Interviewer: This site on a bacterial histidine triad nucleotide-binding protein mixes greasy side chains with polar groups and exposed loop backbone. A binder has to cover the former without stranding the latter away from water. Ours is a nanobody, and both chains are numbered sequentially, without an antibody scheme.

The target is: MCVFCQIIKKQINSEIVYEDEKMMVIKDINPKAPVHLLLFPKRHIESLVTLRLKDRLLIEGLIWKAKSLAEEQGFASNGYKLVLNCGQGAGQVVPHLHLHLLSGADFSKWPV

The starting nanobody is: EVQLVESGGGLVQAGGSLRLFCAASGFTFENDVLAWLRQAPGKRREWVALISSSGRTLYAKSVKDRFTISRDNAKNTVSLQMNSLKPEDTAIYFCAKISYSGFIGTISWGQGTQVTVSS

Predicted complex (target, then binder):
């Protein structure tokens, strides 16, 4: 069972920023920027590779929620990154589809 | 190559305590998340405790207030103090390290150490 599934089932506590019946948003325990949120569906989807056509609206929802959070939390005008890593070779550590929302770092020092 | 070696497992009576250790070789702990997981007989591996590079901790509710994760970056170790042990805590315990090089994350696992809690 992946750590996000344990968090969704409330088996591990986390700093929850938003939750509904389809998704959860938490703060990363080891943030890489002053704002570092993780957005993921409650359904266990390993990555984009295993995403089914019937679930494509989940991705739309994650991106829209990230946009909304940036506006609500007041960092949208500063700029933010959305990062979705697909597969171990791209740095996906947790085998559960998730979107990083990052803001407030000096991104000019980042490779992308 | 990163290697993680767990130690400190064994047989203990219910209500007793045990301290697990995990030592790393081939690297130093810097911006890593360190963790303990366990696998009980016939069950899936589960996350038990996590500790961030800044010392923030997360615990499974089943072990909260009984287990304490600690890290010692100078000695390249992470430990798990387990108090008030129950038969349900019987499992193979694994340490894990989540490392980042830029945006590329990797996870390394130990081979595990057996903990058996008798009634």
């Amino acid at each position: 069972m992946c750590v996000f599934c344990q968090i969704i089932k409330k088996q591990i506590n986390s700093e929850i920023v938003y939750e509904d019946e389809k998704m959860m948003v938490i703060k990363d325990i080891n943030p890489k920027a002053p704002v570092h949120l993780l957005l993921f569906p409650k359904r266990h989807i390993e990555s984009l590779v295993t995403l089914r056509l019937k679930d494509r609206l989940l991705i739309e929802g994650l991106i829209w929620k990230a946009k909304s959070l940036a506006e609500e939390q007041g960092f949208a005008s500063n700029g933010y990154k959305l990062v979705l890593n697909c597969g171990q070779g791209a740095g996906q550590v947790v085998p559960h589809l998730h979107l990083h929302l990052l803001s407030g770092a000096d991104f000019s020092k980042w490779p992308v | 190559e990163v290697q993680l070696v767990e130690s400190g497992g064994g047989l203990v009576q219910a209500g007793g305590s045990l301290r697990l250790f995990c030592a790393a070789s081939g690297f130093t702990f810097e911006n890593d998340v360190l963790a303990w997981l366990r696998q009980a007989p016939g069950k899936r591996r589960e996350w038990v405790a996590l500790i961030s590079s800044s010392g923030r901790t997360l615990y499974a509710k089943s072990v909260k207030d009984r287990f304490t994760i600690s890290r010692d970056n100078a000695k390249n170790t992470v430990s798990l103090q387990m108090n008030s042990l129950k038969p349900e805590d019987t499992a193979i315990y694994f340490c894990a390290k989540i490392s980042y090089s830029g945006f590329i994350g990797t996870i390394s696992w130990g081979q595990g150490t057996q903990v058996t809690v008798s009634s």

Designer: Every structure here is computed, and every change in binding is a model's estimate, not a measurement. Initially, the nanobody's CDR1 and CDR2 loops meet target Ile29 and Asn30, its framework lies against the target's N-terminal region, and CDR3 reaches target Gly91, Val93 and Trp110. Each mutant is compared with the parent sequence, the best design so far.

Interviewer: Assume p.Tyr59Val/p.Ile104Asn is introduced. Is binding predicted to drop?

Designer: No, it's predicted to rise, and both swaps carry forward. In CDR2, Val59 grazes target Ile12 and Asn13, as tyrosine does. In CDR3, isoleucine's packing against target Gly91 gives way to a light touch from Asn104. These contacts don't explain the gain.

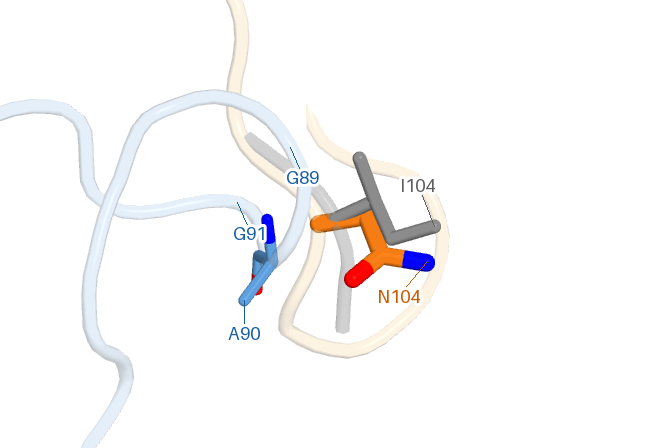
Swap p.Ile104Asn beside target Gly89, Ala90 and Gly91, with the old side chain gray, the new orange and target residues blue. Dashes in these pictures mark polar contacts in a single prediction; a bond that most other predictions lack is treated as absent in the text.

Interviewer: What would you expect p.Asn104His to do to binding, if anything?

Designer: Probably nothing, so the parent sequence stays. Histidine rests against target Ala90 and Gly91 and hydrogen-bonds to the latter's backbone, perhaps only repaying the cost of displacing water.

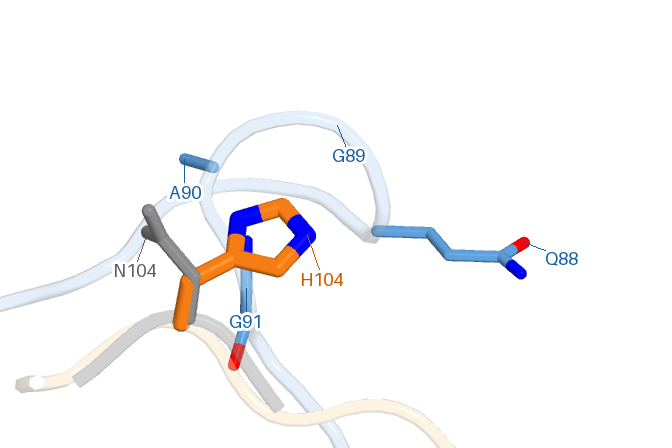
Swap p.Asn104His beside target Gln88 through Gly91.

Interviewer: For binding, is p.Arg56Phe/p.Val59Asp an improvement or a regression?

Designer: A large predicted regression. In the parent sequence, these CDR2 residues only skim the target, Arg56 around Ile29 and Val59 around Ile12. The mutant cannot be placed reliably, so neither the new ring nor the new acid can be singled out.

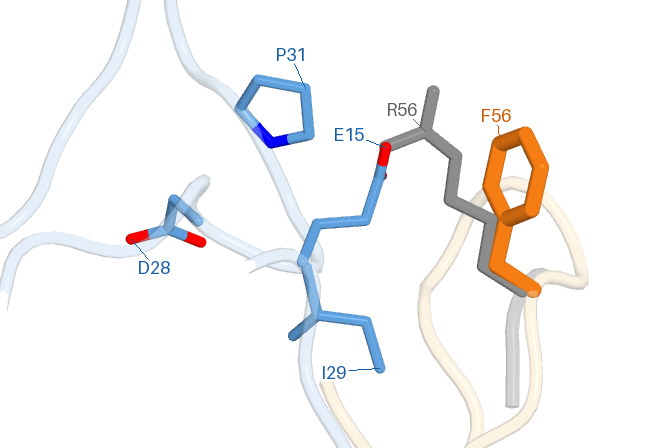
Swap p.Arg56Phe laid onto the earlier pose, with target Glu15, Asp28, Ile29 and Pro31.

Interviewer: Tell me whether p.Val33Leu/p.Thr106Lys gains or loses affinity.

Designer: It gains predicted affinity and becomes the parent sequence. In CDR1, valine meets target Asn30, while the longer leucine also reaches Ile29. Binder position 106 brushes target Val93 either way. Added hydrophobic contact is a plausible cause, though the swaps come together.

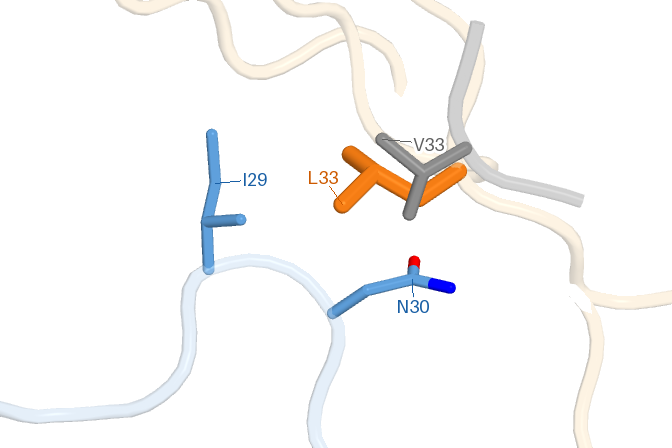
Swap p.Val33Leu beside target Ile29 and Asn30.

Interviewer: Suppose p.Leu33Thr is introduced. Is binding predicted to drop?

Designer: Yes, sharply. Threonine trades leucine's packing on target Ile29 and Asn30 for a hydrogen bond to Asn30, and binder Ser53 loses its backbone hydrogen bond there. A new salt bridge from binder Arg56 to target Glu15 doesn't compensate. The position seems to prefer a nonpolar side chain.

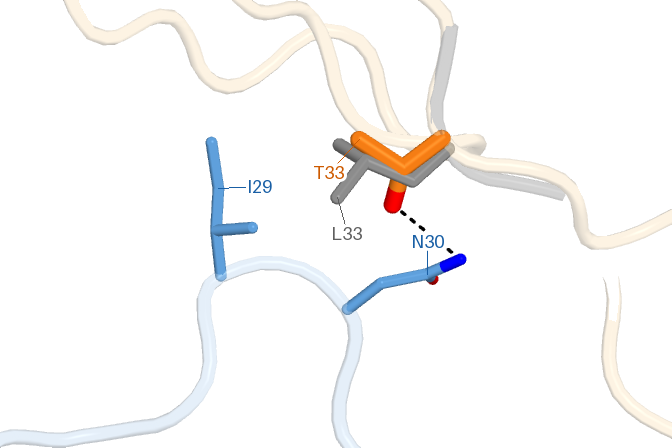
Swap p.Leu33Thr beside target Ile29 and Asn30.

Interviewer: What do you expect p.Val59Ser/p.Gly105Phe to do to binding?

Designer: Probably weaken it greatly, and no dependable pose emerges. Binder Gly105 makes a backbone-to-backbone hydrogen bond with target Gly91, a close approach that a phenyl ring might obstruct. Replacing the lightly engaged Val59 could also contribute.

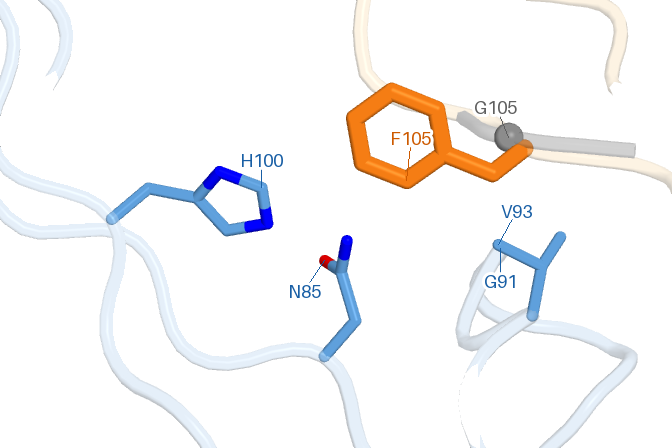
Swap p.Gly105Phe among target Asn85, Gly91, Val93 and His100.

Interviewer: Is p.Ser52Ile an improvement or a regression over the parent sequence?

Designer: A severe regression, as modelled. Isoleucine contacts target Ile29 and Asn30 as serine does, and binder Leu50 gains Ile29. But binder Leu33 loses both residues, and Ser53 loses its backbone bond to target Asn30. The branched side chain may crowd its neighbours.

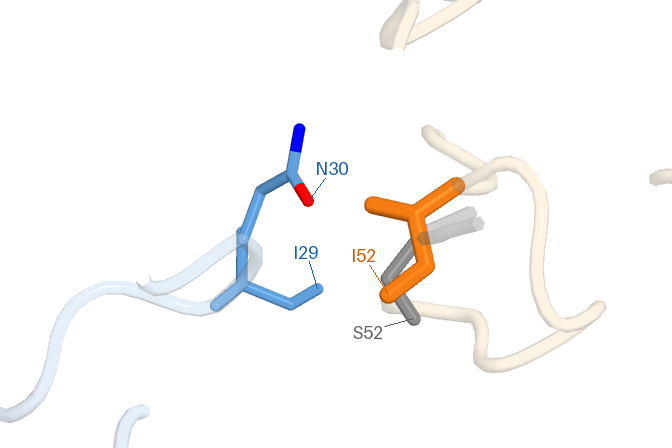
Swap p.Ser52Ile beside target Ile29 and Asn30.

Interviewer: Does p.Phe103Leu gain or lose affinity?

Designer: It's predicted to gain, and the swap is kept. Both versions of this CDR3 residue nestle against target Val83, Leu102 and Trp110, with a backbone hydrogen bond to Asn85. Leucine gives up target Lys81 but adds Lys32 and His100, suggesting that it fits this largely hydrophobic patch better than a flat ring. Meanwhile, binder Leu33 loses target Asn30.

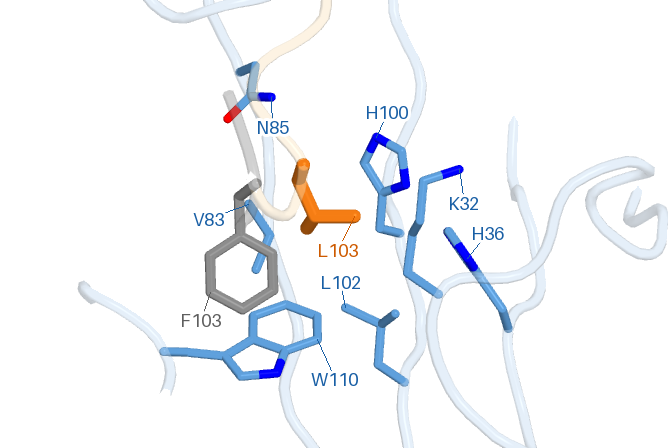
Swap p.Phe103Leu among target Lys32, Val83, Asn85, His100, Leu102 and Trp110.

Interviewer: With p.Ser52Tyr, is binding predicted to drop?

Designer: Yes, steeply, with no trustworthy placement of the nanobody. Serine sits against target Ile29 and Asn30, where there is probably too little room for tyrosine.

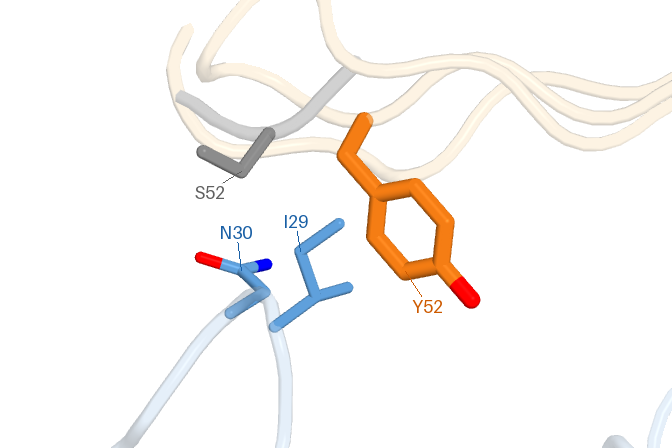
Swap p.Ser52Tyr beside target Ile29 and Asn30.

Interviewer: How would you expect p.Asp32Gly/p.Ile107His to affect binding?

Designer: Probably weaken it badly, and the pose becomes uncertain. Binder Asp32 only grazes target Asn30, but glycine could loosen CDR1. Binder Ile107 leans on target Val93, which may suit polar histidine less. Either could be responsible.

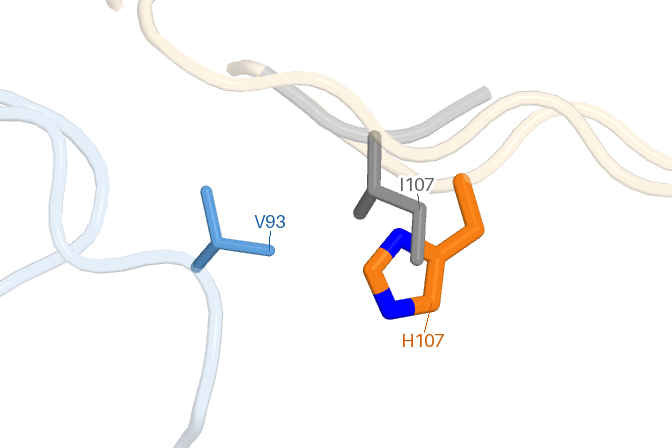
Swap p.Ile107His beside target Val93.

Interviewer: Is p.Leu50Tyr/p.Ser52Val an improvement or a regression?

Designer: A predicted regression. Tyr50 presses on target Val3, which leucine hardly reaches, and Val52 retains target Ile29 and Asn30. Binder Leu58 and Lys61 pick up target Asn13, but Leu33 loses target Ile29 and Ser53 loses both hydrogen bonds to target Asn30. Crowding at 52 is again plausible, though not isolated.

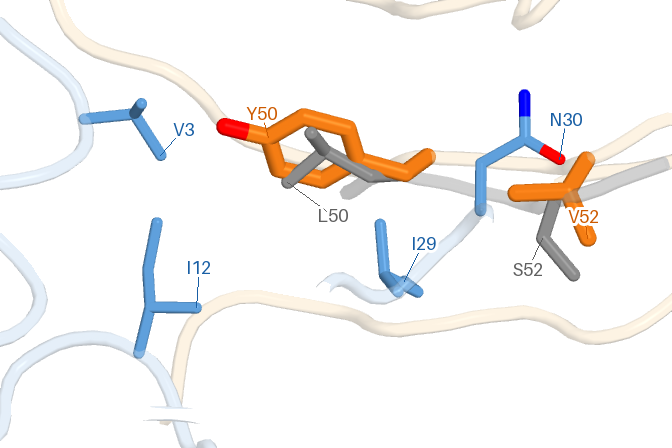
Swaps p.Leu50Tyr/p.Ser52Val with target Val3, Ile12, Ile29 and Asn30.

Interviewer: Tell me whether p.Ser52Asn/p.Thr57Leu gains or loses affinity.

Designer: Neither; predicted affinity is about level, and neither swap is kept. Asn52 replaces serine's packing with a hydrogen bond to the backbone of target Ile29, perhaps offsetting the loss of binder Ser53's bonds to target Asn30. Binder position 57 remains at the fringe of target Ile29.

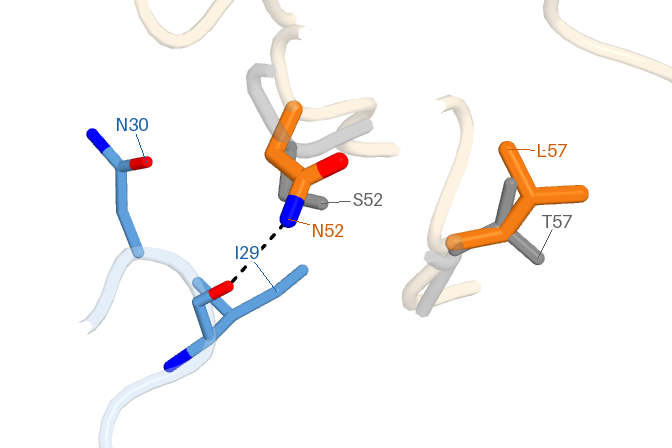
Swaps p.Ser52Asn/p.Thr57Leu beside target Ile29 and Asn30.

Interviewer: Assume p.Asn104Phe/p.Lys106Thr is introduced. Is binding predicted to drop?

Designer: No, it's predicted to stay level, so the parent sequence stands. Phe104 covers target Gly89, Ala90 and Gly91, a loop asparagine only skims, while Thr106 brushes target Val93 as lysine does. Lysine seems dispensable, unless the two swaps cancel.

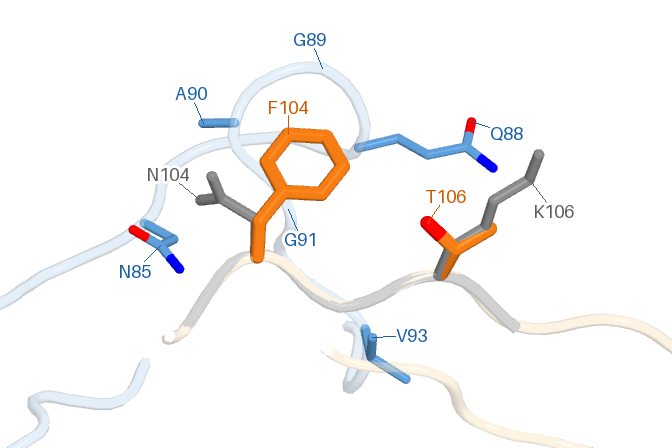
Swaps p.Asn104Phe/p.Lys106Thr with target Gly89, Ala90, Gly91 and Val93.

Interviewer: What should p.Leu50Lys/p.Arg56Thr do to binding, if anything?

Designer: Probably weaken it drastically, leaving no credible pose. Lysine brings charge to where Leu50 lies near the target's nonpolar Val3 and Ile12. Threonine lacks the long chain that Arg56 lays against target Ile29. Either change might be costly.

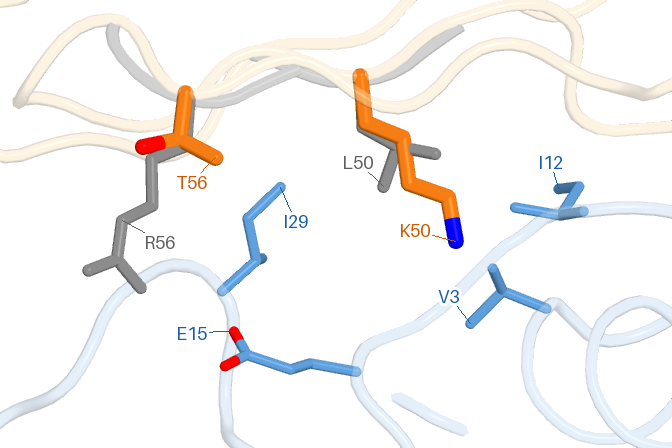
Swaps p.Leu50Lys/p.Arg56Thr laid onto the earlier pose, with target Val3, Ile12, Glu15 and Ile29.

Interviewer: Is p.Ser53Pro an improvement or a regression?

Designer: Neither; it's predicted to perform on par, and serine stays. Proline packs against target Asn30 instead of hydrogen-bonding to it, and binder Ser52 loses its contact there. Those hydrogen bonds therefore look replaceable, and their loss alone probably doesn't explain the earlier drops.

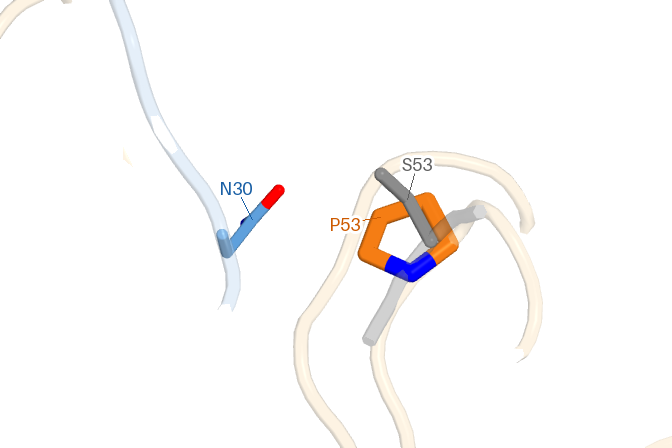
Swap p.Ser53Pro beside target Asn30.

Interviewer: Does p.Leu103Phe/p.Lys106Ser gain or lose affinity?

Designer: It loses a great deal of predicted affinity. Phe103 exchanges target Lys32 and His100 for Lys81 and Val112, while binder Leu33 regains target Asn30. Position 106 still hardly meets target Val93. This fits the earlier preference for leucine, although serine may share the blame.

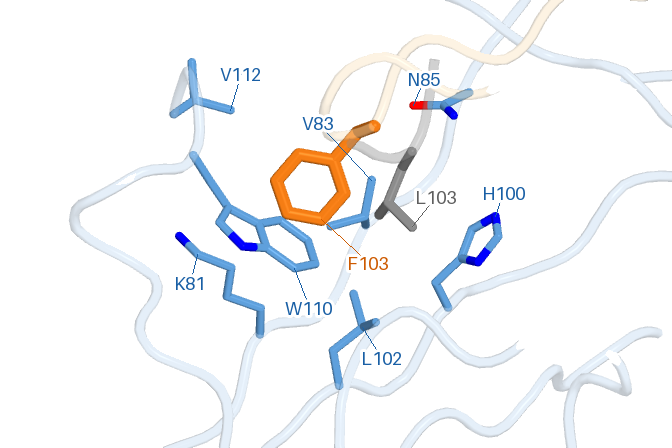
Swap p.Leu103Phe among target Lys81, Val83, His100, Leu102, Trp110 and Val112.

Interviewer: Suppose p.Ser53Gln/p.Gly105Asn is introduced. Is binding predicted to drop?

Designer: Yes, heavily. Gln53 keeps only the backbone bond to target Asn30. Asn105 touches target Gly91 but loses glycine's backbone pairing. Binder Leu103 gains target Pro111 while losing Lys32, Val83 and the Asn85 bond. A side chain at 105 may shift CDR3, though this pair cannot establish that.

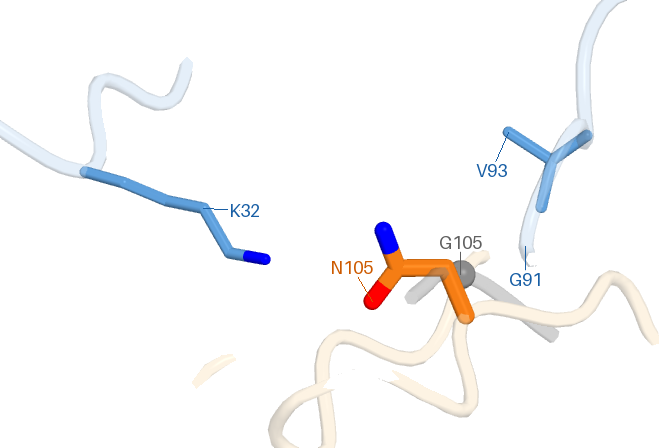
Swap p.Gly105Asn with target Lys32, Gly91 and Val93.

Interviewer: What would you expect p.Thr57Val to do to binding?

Designer: Probably nothing, and it isn't kept. These similarly shaped side chains both just graze target Ile29, so the hydroxyl appears to matter little.

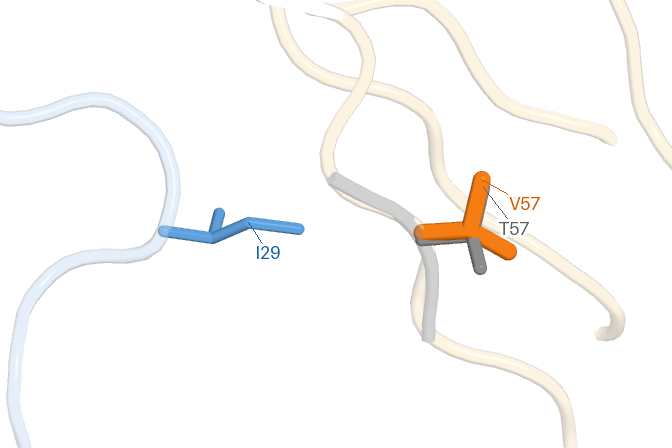
Swap p.Thr57Val beside target Ile29.

Interviewer: Is p.Leu103Gln an improvement or a regression?

Designer: A major predicted regression. Leucine's contacts with target Lys32, Val83, Asn85, His100, Leu102 and Trp110 disappear, and glutamine finds no lasting partner, although binder Leu33 recovers target Asn30. A polar amide presumably gains too little from this greasy patch to shed its water.

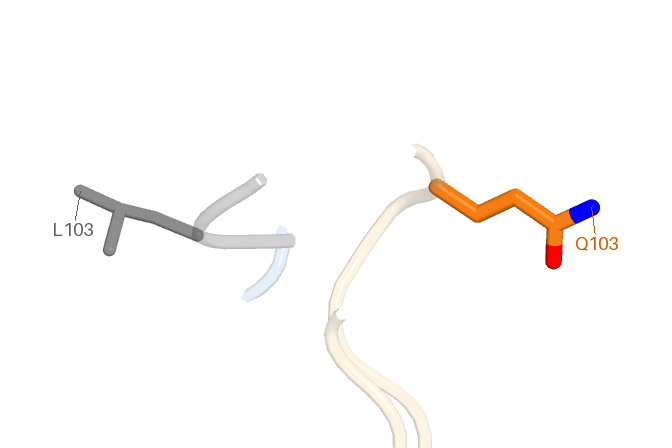
Swap p.Leu103Gln, with the old binder laid onto the new pose.

Interviewer: Which design comes out best overall?

Designer: The one carrying p.Val33Leu/p.Tyr59Val/p.Phe103Leu/p.Ile104Asn/p.Thr106Lys. It is predicted to bind far better than the start, with moderate confidence in its modelled interface.

Its sequence is: EVQLVESGGGLVQAGGSLRLFCAASGFTFENDLLAWLRQAPGKRREWVALISSSGRTLVAKSVKDRFTISRDNAKNTVSLQMNSLKPEDTAIYFCAKISYSGLNGKISWGQGTQVTVSS

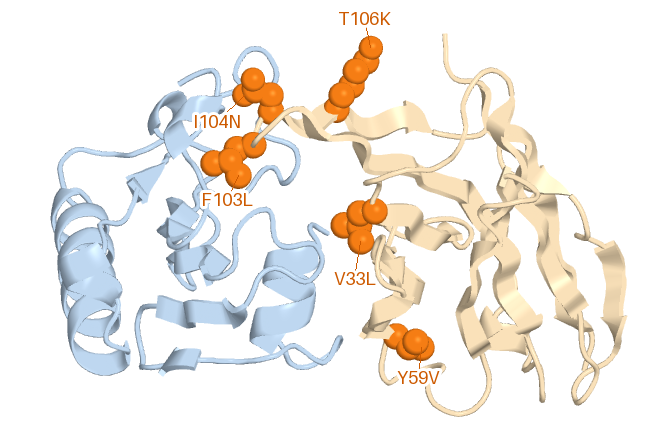
The whole final complex, with the target pale blue, the binder pale orange and side chains that differ from the start as orange spheres.

Interviewer: So what does this target want from a binder?

Designer: In CDR3, the predictions favor leucine at 103, over phenylalanine or glutamine, against target Val83, His100, Leu102 and Trp110. They also appear to favor Gly105 for backbone pairing with target Gly91, and nonpolar Ile107 against target Val93, though that evidence comes from paired swaps.

Around target Ile29 and Asn30, they favor hydrophobic leucine at binder position 33 and a small polar residue at 52. Binder Arg56 and Leu58 add packing there, while framework Arg45, Trp47 and Lys61, never varied, hold the target's N-terminal region. Binder positions 53, 57 and 104 tolerate some substitution, but extra contacts at 104 bring no evident benefit.

The predictions argue against polar side chains at 33 or 103 and bulky hydrophobic ones at 52. More tentatively, they discourage any side chain at 105, and replacing Arg56 while adding charge at 50 or 59.